# Fitting a minibinder to a DUF3237 family protein

A histidine, flanked by a proline and a lysine, marks one edge of the binding site on this DUF3237 family protein from Thiospirochaeta perfilievii. Beside it lie several strands that carry hydrophobic side chains. The binder is a 63-residue minibinder. All structures and binding effects here are computed predictions, with nothing measured.

Target sequence: MEYMDNANWQEVIKIDVNITNIEKVESNNSQVVMISFDGTASGEFFNGSILPGAVDTQKQISDKMLSLSARYILSGKDFMDQNCKIFIENNGIVKEGDNIFYATPKILTDSTNLKWLESASLESHVIPHKNGVEVLIFSTQYK

Starting binder: KRFFRFGAFYAYQTADGEFEIVSPEGIEYDEDTGEVYVYDEDGEYVEDPELEEQLADFFEEEE

Computed backbone of the complex, before any changes:
Amino acid sequence: MEYMDNANWQEVIKIDVNITNIEKVESNNSQVVMISFDGTASGEFFNGSILPGAVDTQKQISDKMLSLSARYILSGKDFMDQNCKIFIENNGIVKEGDNIFYATPKILTDSTNLKWLESASLESHVIPHKNGVEVLIFSTQYK
Amino acid sequence: KRFFRFGAFYAYQTADGEFEIVSPEGIEYDEDTGEVYVYDEDGEYVEDPELEEQLADFFEEEE
């Protein structure tokens, strides 16, 4: 928390996630949940929507922790009004009792204007709400 | 039906087939009566008997 207050992190993409399906497999000592979703993305640098096939796979690590691993493609326009796509792979930990999940996203894009996101230091905050999940992606501004 | 926990939250499927997320902070559970009341992010009561029944069953099993 204090780290975020002192860092020069900038929100680069806000994603409003709508859960469309949940499938689960359980065994005695583990579970896997696959969460399908759609939604929209917005922000200073990009606006668009989530393409079909977006999924978050959550696996039980311990009795109180799940890993999350989301993979999805955004399609829309960058800040120079050019059509582009952004692939996001987001990995993190969901701990019992957490209201916000923190994850480390990786990005690949065909936007020349957003290419810097592929090597940027990124952090995502995953925030569940009644009507969906909010994902905020932040980048450091060292230059 | 499709009710699972992640973090402090629960996700479930409504009768309309949509998925909703409920925070523990928005749930009031009366251990004496077994009744559950759900409030949204604005603090407004959510009248959803199916959700209340599913949560009541869930909390009964956790005890």
């Amino acid at each position: 928390m204090e780290y975020m207050d002192n860092a020069n992190w900038q929100e680069v993409i806000k994603i409003d996630v709508n859960i469309t399906n949940i499938e689960k497999v359980e065994s005695n000592n583990s579970q896997v949940v696959m969460i399908s979703f759609d939604g929209t993305a917005s922000g200073e640098f990009f606006n668009g929507s989530i393409l079909p096939g977006a999924v978050d796979t959550q696996k039980q690590i311990s009795d109180k922790m799940l890993s999350l691993s989301a993979r999805y493609i955004l399609s829309g326009k960058d800040f120079m009004d050019q059509n582009c796509k952004i692939f996001i792979e987001n990995n993190g930990i969901v701990k019992e009792g957490d209201n916000i999940f923190y994850a480390t996203p990786k990005i690949l894009t065909d936007s020349t204007n957003l290419k810097w996101l592929e090597s940027a230091s990124l952090e995502s905050h995953v925030i569940p709400h009644k009507n969906g999940v909010e994902v905020l992606i932040f980048s450091t501004q060292y230059k | 039906k499709r009710f699972f926990r992640f973090g402090a939250f629960y996700a479930y499927q409504t009768a309309d087939g949509e998925f909703e997320i409920v925070s523990p902070e928005g749930i009031e559970y009366d251990e004496d009566t077994g009744e559950v009341y759900v409030y949204d992010e604005d603090g407004e009561y959510v009248e959803d008997p199916e959700l209340e029944e599913q949560l009541a069953d869930f909390f009964e099993e956790e005890e």

Each candidate is built from the best design so far and compared with it.

## The binder's strands and the target's Pro128 region

Following Phe9→Tyr + Glu41→Asn, predicted binding to the target is reduced. Binder Phe9 rests on target Asn99 and Pro128, while binder Glu41 hydrogen-bonds to target His129. The candidate adds a hydroxyl to the ring and trades the carboxylate for a shorter, neutral amide. It has no reliable bound structure, so I can't tell which change is responsible.

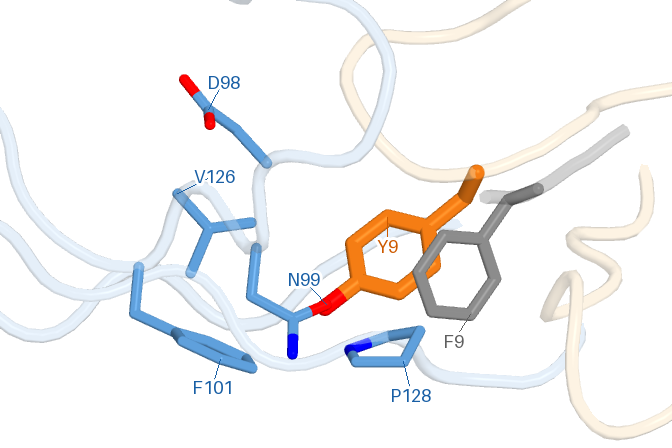
Phe9→Tyr near target Asn99, Phe101 and Pro128, with the old side chain gray, the new one orange and target residues blue. Throughout, dashed lines are the polar contacts of just the one model drawn; the text counts only contacts that most of the models share.

The Phe4→His + Gly7→Phe + Ala8→Thr + Ile21→Phe candidate shows weaker predicted binding. Binder Phe4 covers target Ile22 and Val33, Gly7 and Ala8 lie along the target's Gly97 loop, and Ile21 nestles among target Ile19, Pro128 and Gly132. The model cannot place the candidate with confidence. New rings at positions 7 and 21 may simply be too bulky.

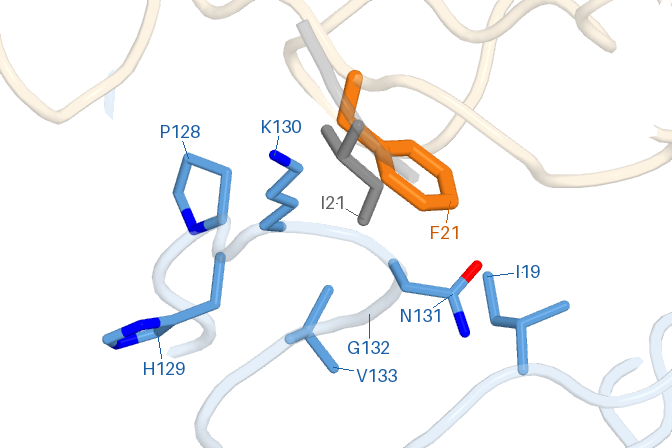
Ile21→Phe with target Ile19 and the stretch from Pro128 to Val133.

Relative to the best design so far, Phe9→Leu + Phe19→Arg is predicted to bind worse. Binder Phe19 lies along the target strand from Ile19 to Ile22. Arginine puts a charge on that partly hydrophobic surface, and leucine offers target Pro128 no flat ring. Either could explain why no convincing complex emerges.

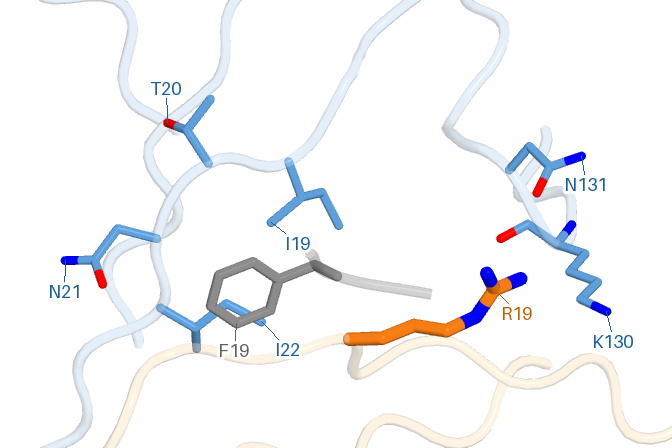
Phe19→Arg, overlaid on the earlier design's pose, with target Ile19 to Ile22, Lys130 and Asn131.

With Lys1→Glu + Phe4→Tyr + Ala8→Pro + Ile21→Val, modelled binding improves. Lys1 had no steady partner, whereas Glu1 forms a salt bridge with target Lys24. Tyr4 keeps target Ile22 but lets go of Val33. Proline has no backbone NH, and Pro8 exchanges alanine's backbone hydrogen bond with target Asp98 for packing against Val94, Asn99 and Phe101.

The smaller Val21 touches target Pro128, Gly132 and Val133, losing Ile19 and the backbone bond to Lys130. Elsewhere, binder Phe9 moves from target Asn99 toward Val126 and Ile127, and binder Glu18 hydrogen-bonds to target Asn131. Charge pairing and better nonpolar packing are plausible reasons for the gain, though no single replacement can be credited. All four are carried forward.

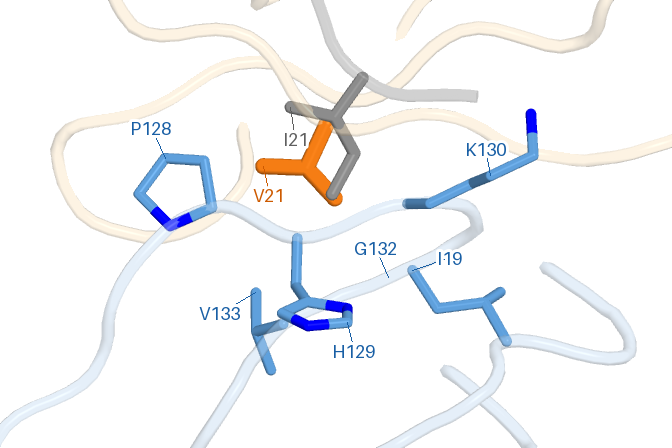
Ile21→Val with target Ile19, Pro128, Gly132 and Val133.

## The binder's first strand and the turn after it

Following Tyr4→Phe + Ser23→Leu, predicted binding is greatly reduced, and the pose becomes uncertain. Binder Tyr4 sits on target Ile22, and Ser23 only grazes target Pro128. Phenylalanine packed at position 4 in the starting design, so I suspect the larger, greasier leucine in the loop, but the old contacts don't settle it.

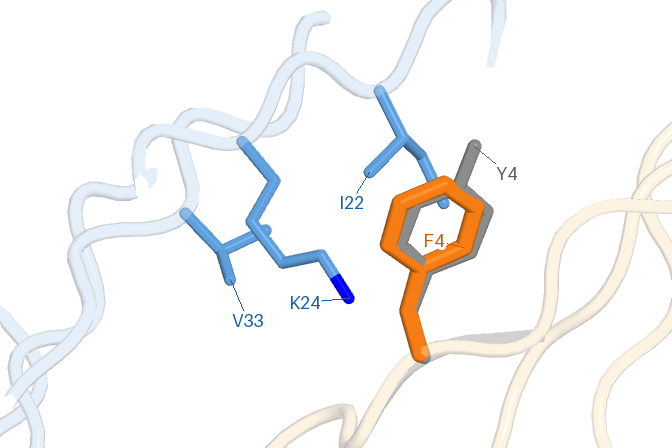
Tyr4→Phe beside target Ile22, Lys24 and Val33.

The Tyr4→Ile + Phe6→Leu + Phe9→Gln + Phe19→Gln candidate shows far weaker predicted binding. These binder rings cover much of the site, with Phe6 now against target Ile19, Ile35 and Val133. Smaller aliphatic groups and polar amides would probably cover it poorly, and no dependable pose is found.

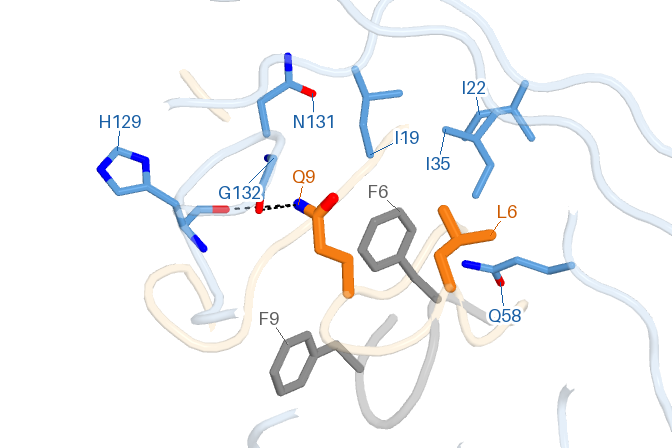
Phe9→Gln and Phe6→Leu with target Ile19, Ile22, Ile35 and Gln58.

Compared with the best design so far, Gly7→Asp + Glu41→Asp is expected to bind far worse. The binder's Gly7 backbone hydrogen-bonds to target Gln58, and Glu41 reaches target His129 and the Lys130 backbone. The candidate's placement is unresolved. Asp7 could crowd the turn or force a charge toward target Leu66 and Val94, while Asp41 has less reach than glutamate.

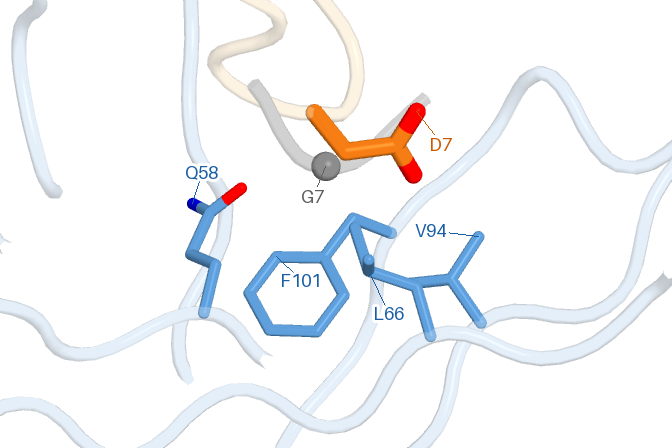
Gly7→Asp with target Gln58, Leu66, Val94 and Phe101.

For Arg5→Met + Gly7→Gln, computed binding worsens, again without a trustworthy structure. Binder Arg5 only brushes target Gln58 at this stage, so it has little direct contact to lose. That points tentatively to position 7, where glycine may supply a backbone shape or a close approach that glutamine cannot.

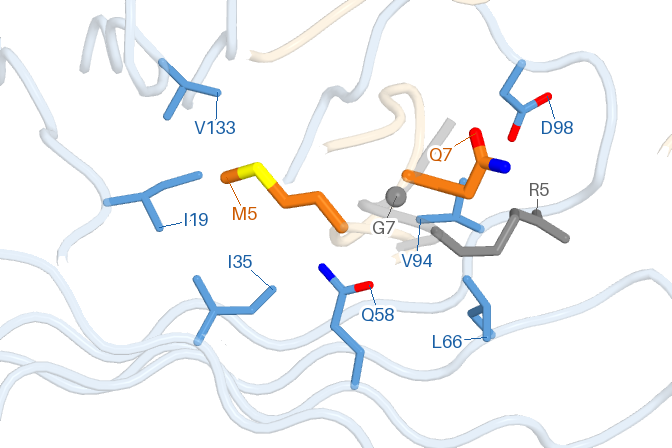
Gly7→Gln and Arg5→Met near target Gln58, Leu66 and Val94.

Following Tyr4→Gly + Phe6→Asn + Ala11→Val + Glu18→Leu, predicted binding drops sharply. The first two remove the rings from target Ile22 and from the Ile19, Ile35 and Val133 patch. Leu18 cannot make glutamate's hydrogen bond to target Asn131. Binder Ala11 has only glancing contact with target Ile22, and with no credible pose, the effect of valine there is unreadable.

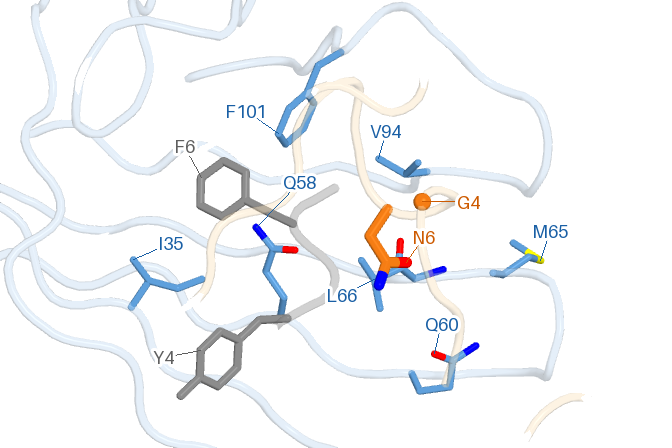
Phe6→Asn and Tyr4→Gly, overlaid on the earlier design's pose, with target Ile35, Gln58, Leu66 and Val94.

## Around the target's His129 loop

The Glu20→Ile + Glu41→Ala candidate shows improved predicted binding. Binder Glu20 had a salt bridge to target Lys130 and hydrogen bonds to Asn131, and Ile20 hardly touches either. Ala41 gives up glutamate's bond to the target Lys130 backbone and rests against Pro128 and His129.

Meanwhile, binder Val21 gains packing and a backbone hydrogen bond with target Lys130, and binder Asp40 also packs against that lysine. Val21 leaves target Pro128, and Phe9 leaves Val126 and Ile127. Exposed polar contacts compete with water and may have been worth less than the backbone pairing. Isoleucine also suits a strand. Both replacements are kept.

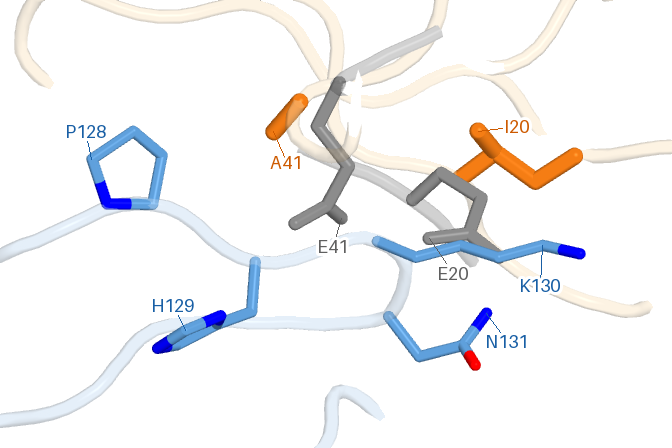
Glu41→Ala and Glu20→Ile along target Pro128, His129, Lys130 and Asn131.

Against the best design so far, Phe6→His + Gly7→Trp + Val21→His + Ala41→Lys is predicted to bind far worse. The model finds no settled arrangement. The histidines put polar rings where Phe6 meets the target's aliphatic patch and Val21 meets target Lys130 and Gly132. Tryptophan fills the glycine turn, and Lys41 brings a positive charge near target Lys130. Any of these could hurt.

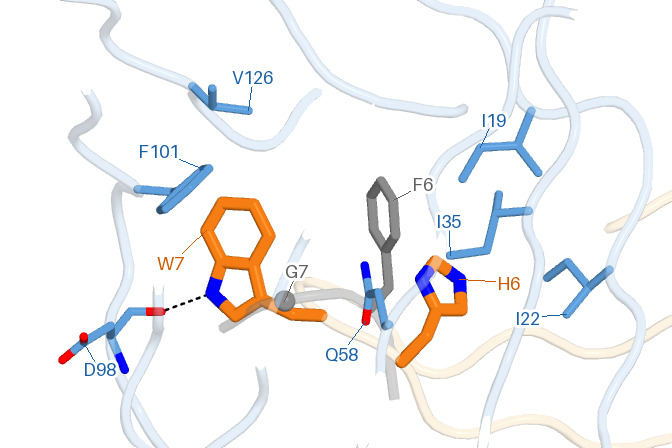
Gly7→Trp and Phe6→His with target Ile19, Ile35, Gln58 and Phe101.

With Glu18→Val + Phe19→Leu + Ile20→Val + Asp40→Glu, modelled binding worsens greatly, and the pose is left in doubt. Val18 cannot hydrogen-bond to target Asn131 through its side chain, and Leu19 offers less surface to the target's Ile19 to Ile22 strand. The other two look milder, since binder Ile20 only skims the target loop and Glu40 keeps Asp40's charge beside target Lys130.

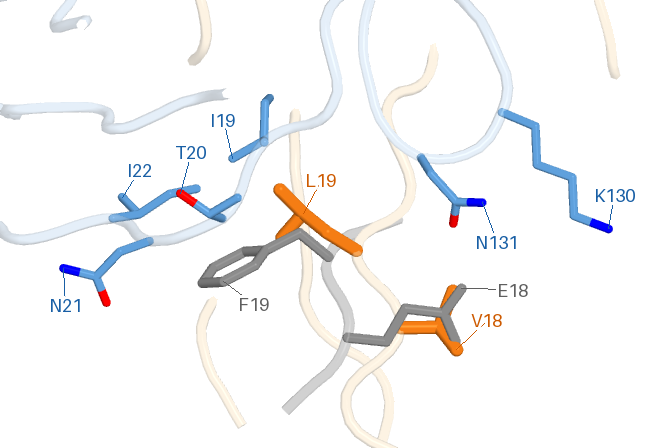
Phe19→Leu and Glu18→Val with target Ile19 to Ile22, Lys130 and Asn131.

## The target's Ile19 patch and the binder behind it

Following Ala11→Val + Glu47→Asp, predicted binding is enhanced. Alanine scarcely reached target Ile19 and Ile22, and Val11 packs against both. Binder position 47 has no steady target contact before or after. The binder also gains an Arg5 backbone bond to target Gln58, Phe6 packing on target Leu68, and a Glu18 salt bridge to target Lys130.

Valine filling a small hydrophobic gap is the likeliest explanation, which suggests that its earlier appearance was spoiled by the accompanying replacements. Both changes go forward.

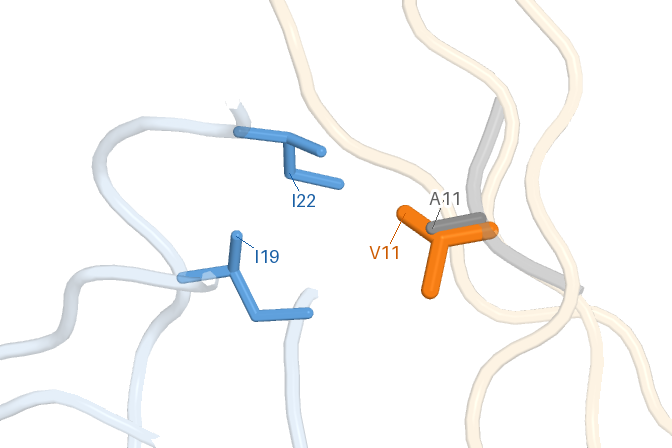
Ala11→Val beside target Ile19 and Ile22.

The Gly7→Val + Phe19→Leu candidate shows much weaker predicted binding. Val7 keeps the backbone bond to target Gln58 and adds packing on Gln58, Leu66 and Val94. However, binder Arg5 loses its bond to Gln58, Phe6 loses Leu68, and Pro8 loses Val94, as though valine wedges its neighbors away. Leu19 retains target Ile19, Thr20, Asn21 and the backbone bond to Asn131, but falls short of Ile22. New contacts from binder Phe9 to target Val126 and binder Ile20 to target Lys130 apparently don't compensate.

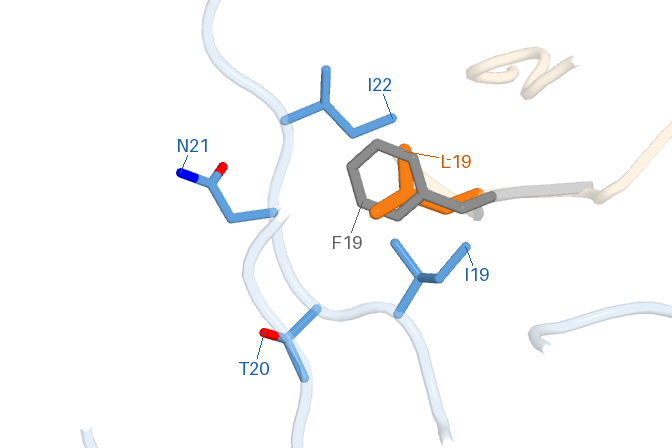
Phe19→Leu along target Ile19, Thr20, Asn21 and Ile22.

Relative to the best design so far, Phe6→Trp + Phe9→His + Glu18→Asp + Asp40→Glu is predicted to bind worse. Trp6 stays on the aliphatic patch and adds a hydrogen bond to target Asp56, but loses Leu68. His9 keeps target Pro128 and loses Val133. The shorter Asp18 reaches neither target Lys130 nor Asn131, and Glu40 only grazes Lys130.

Binder Val21 regains target Pro128, but its backbone bond to Lys130 goes, as do Phe19's bond to Asn131 and Arg5's packing on Leu66. The binder's hold on the target loop seems to loosen.

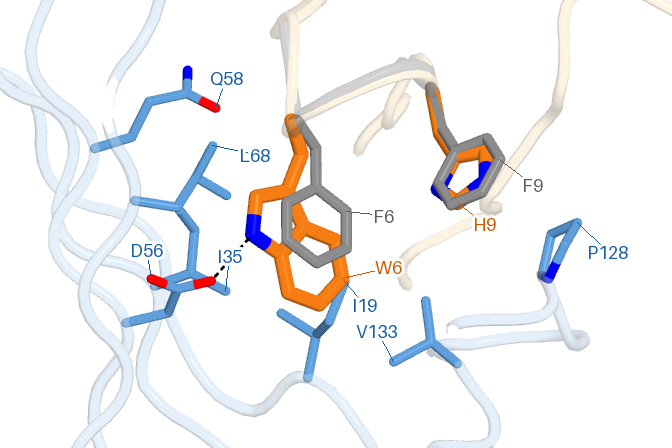
Phe6→Trp and Phe9→His with target Ile35, Asp56, Leu68, Pro128 and Val133.

For Val22→Ile + Phe59→Leu, computed binding improves. Binder position 22 is in the third strand and position 59 is in the helix, and neither has steady target contact before or after. Binder Glu1 gains packing on target Lys24, and binder Asp42 gains a hydrogen bond to target His129. A shift within the binder's fold is possible, but direct contacts don't explain the result. Both are kept.

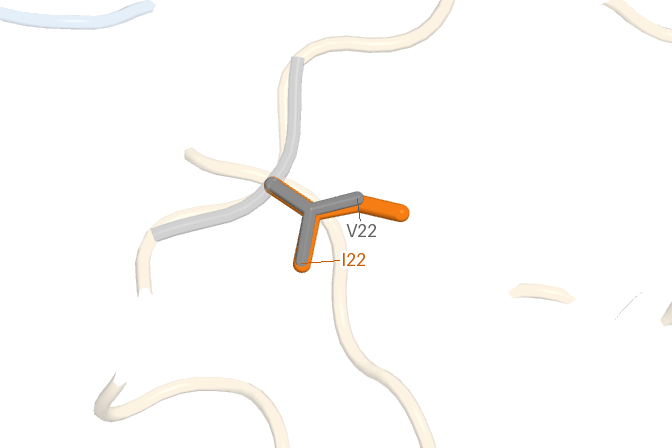
Val22→Ile in the binder, with no target residue near enough to draw.

## The whole interface

That last candidate is the best overall, with a confidently modelled interface and far better predicted binding than the start. It carries Lys1→Glu + Phe4→Tyr + Ala8→Pro + Ala11→Val + Glu20→Ile + Ile21→Val + Val22→Ile + Glu41→Ala + Glu47→Asp + Phe59→Leu.

Final binder: ERFYRFGPFYVYQTADGEFIVISPEGIEYDEDTGEVYVYDADGEYVDDPELEEQLADFLEEEE

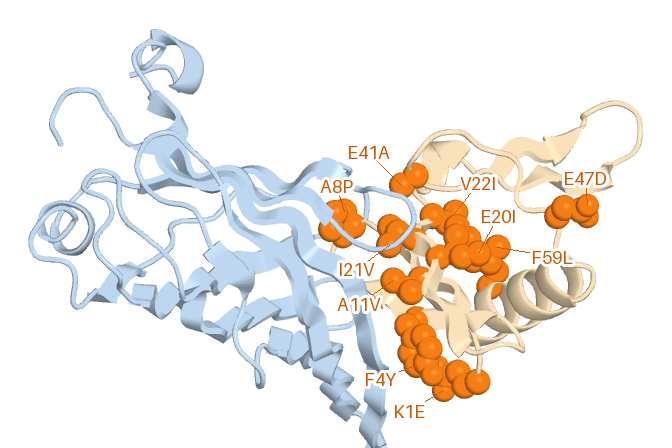
The final complex, with the target pale blue, the binder pale orange and side chains that differ from the start as orange spheres.

The predictions favor a hydrophobic center built from binder Phe6 on target Ile19, Ile35, Leu68 and Val133, Phe19 along target Ile19 to Ile22, and Phe9 on target Pro128. Tyr4 and Val11 complete the cover over target Ile22. In the turn, they favor Gly7 bonded through its backbone to target Gln58, followed by Pro8 against target Val94 and Phe101.

At the target's His129 loop, they favor compact Val21 and Ala41, backbone bonds to Lys130 and Asn131, and acidic residues with the right reach: Glu18, Asp40 and Asp42. Binder Glu1 pairs with target Lys24, although it also sits near the like charge of target Glu26.

The models argue against any of the side chains tried at position 7, against replacing the phenylalanines at 6, 9 and 19, against rings at 21, and against shortening or neutralizing Glu18. Every candidate changed several residues, so these preferences are inferred from combinations.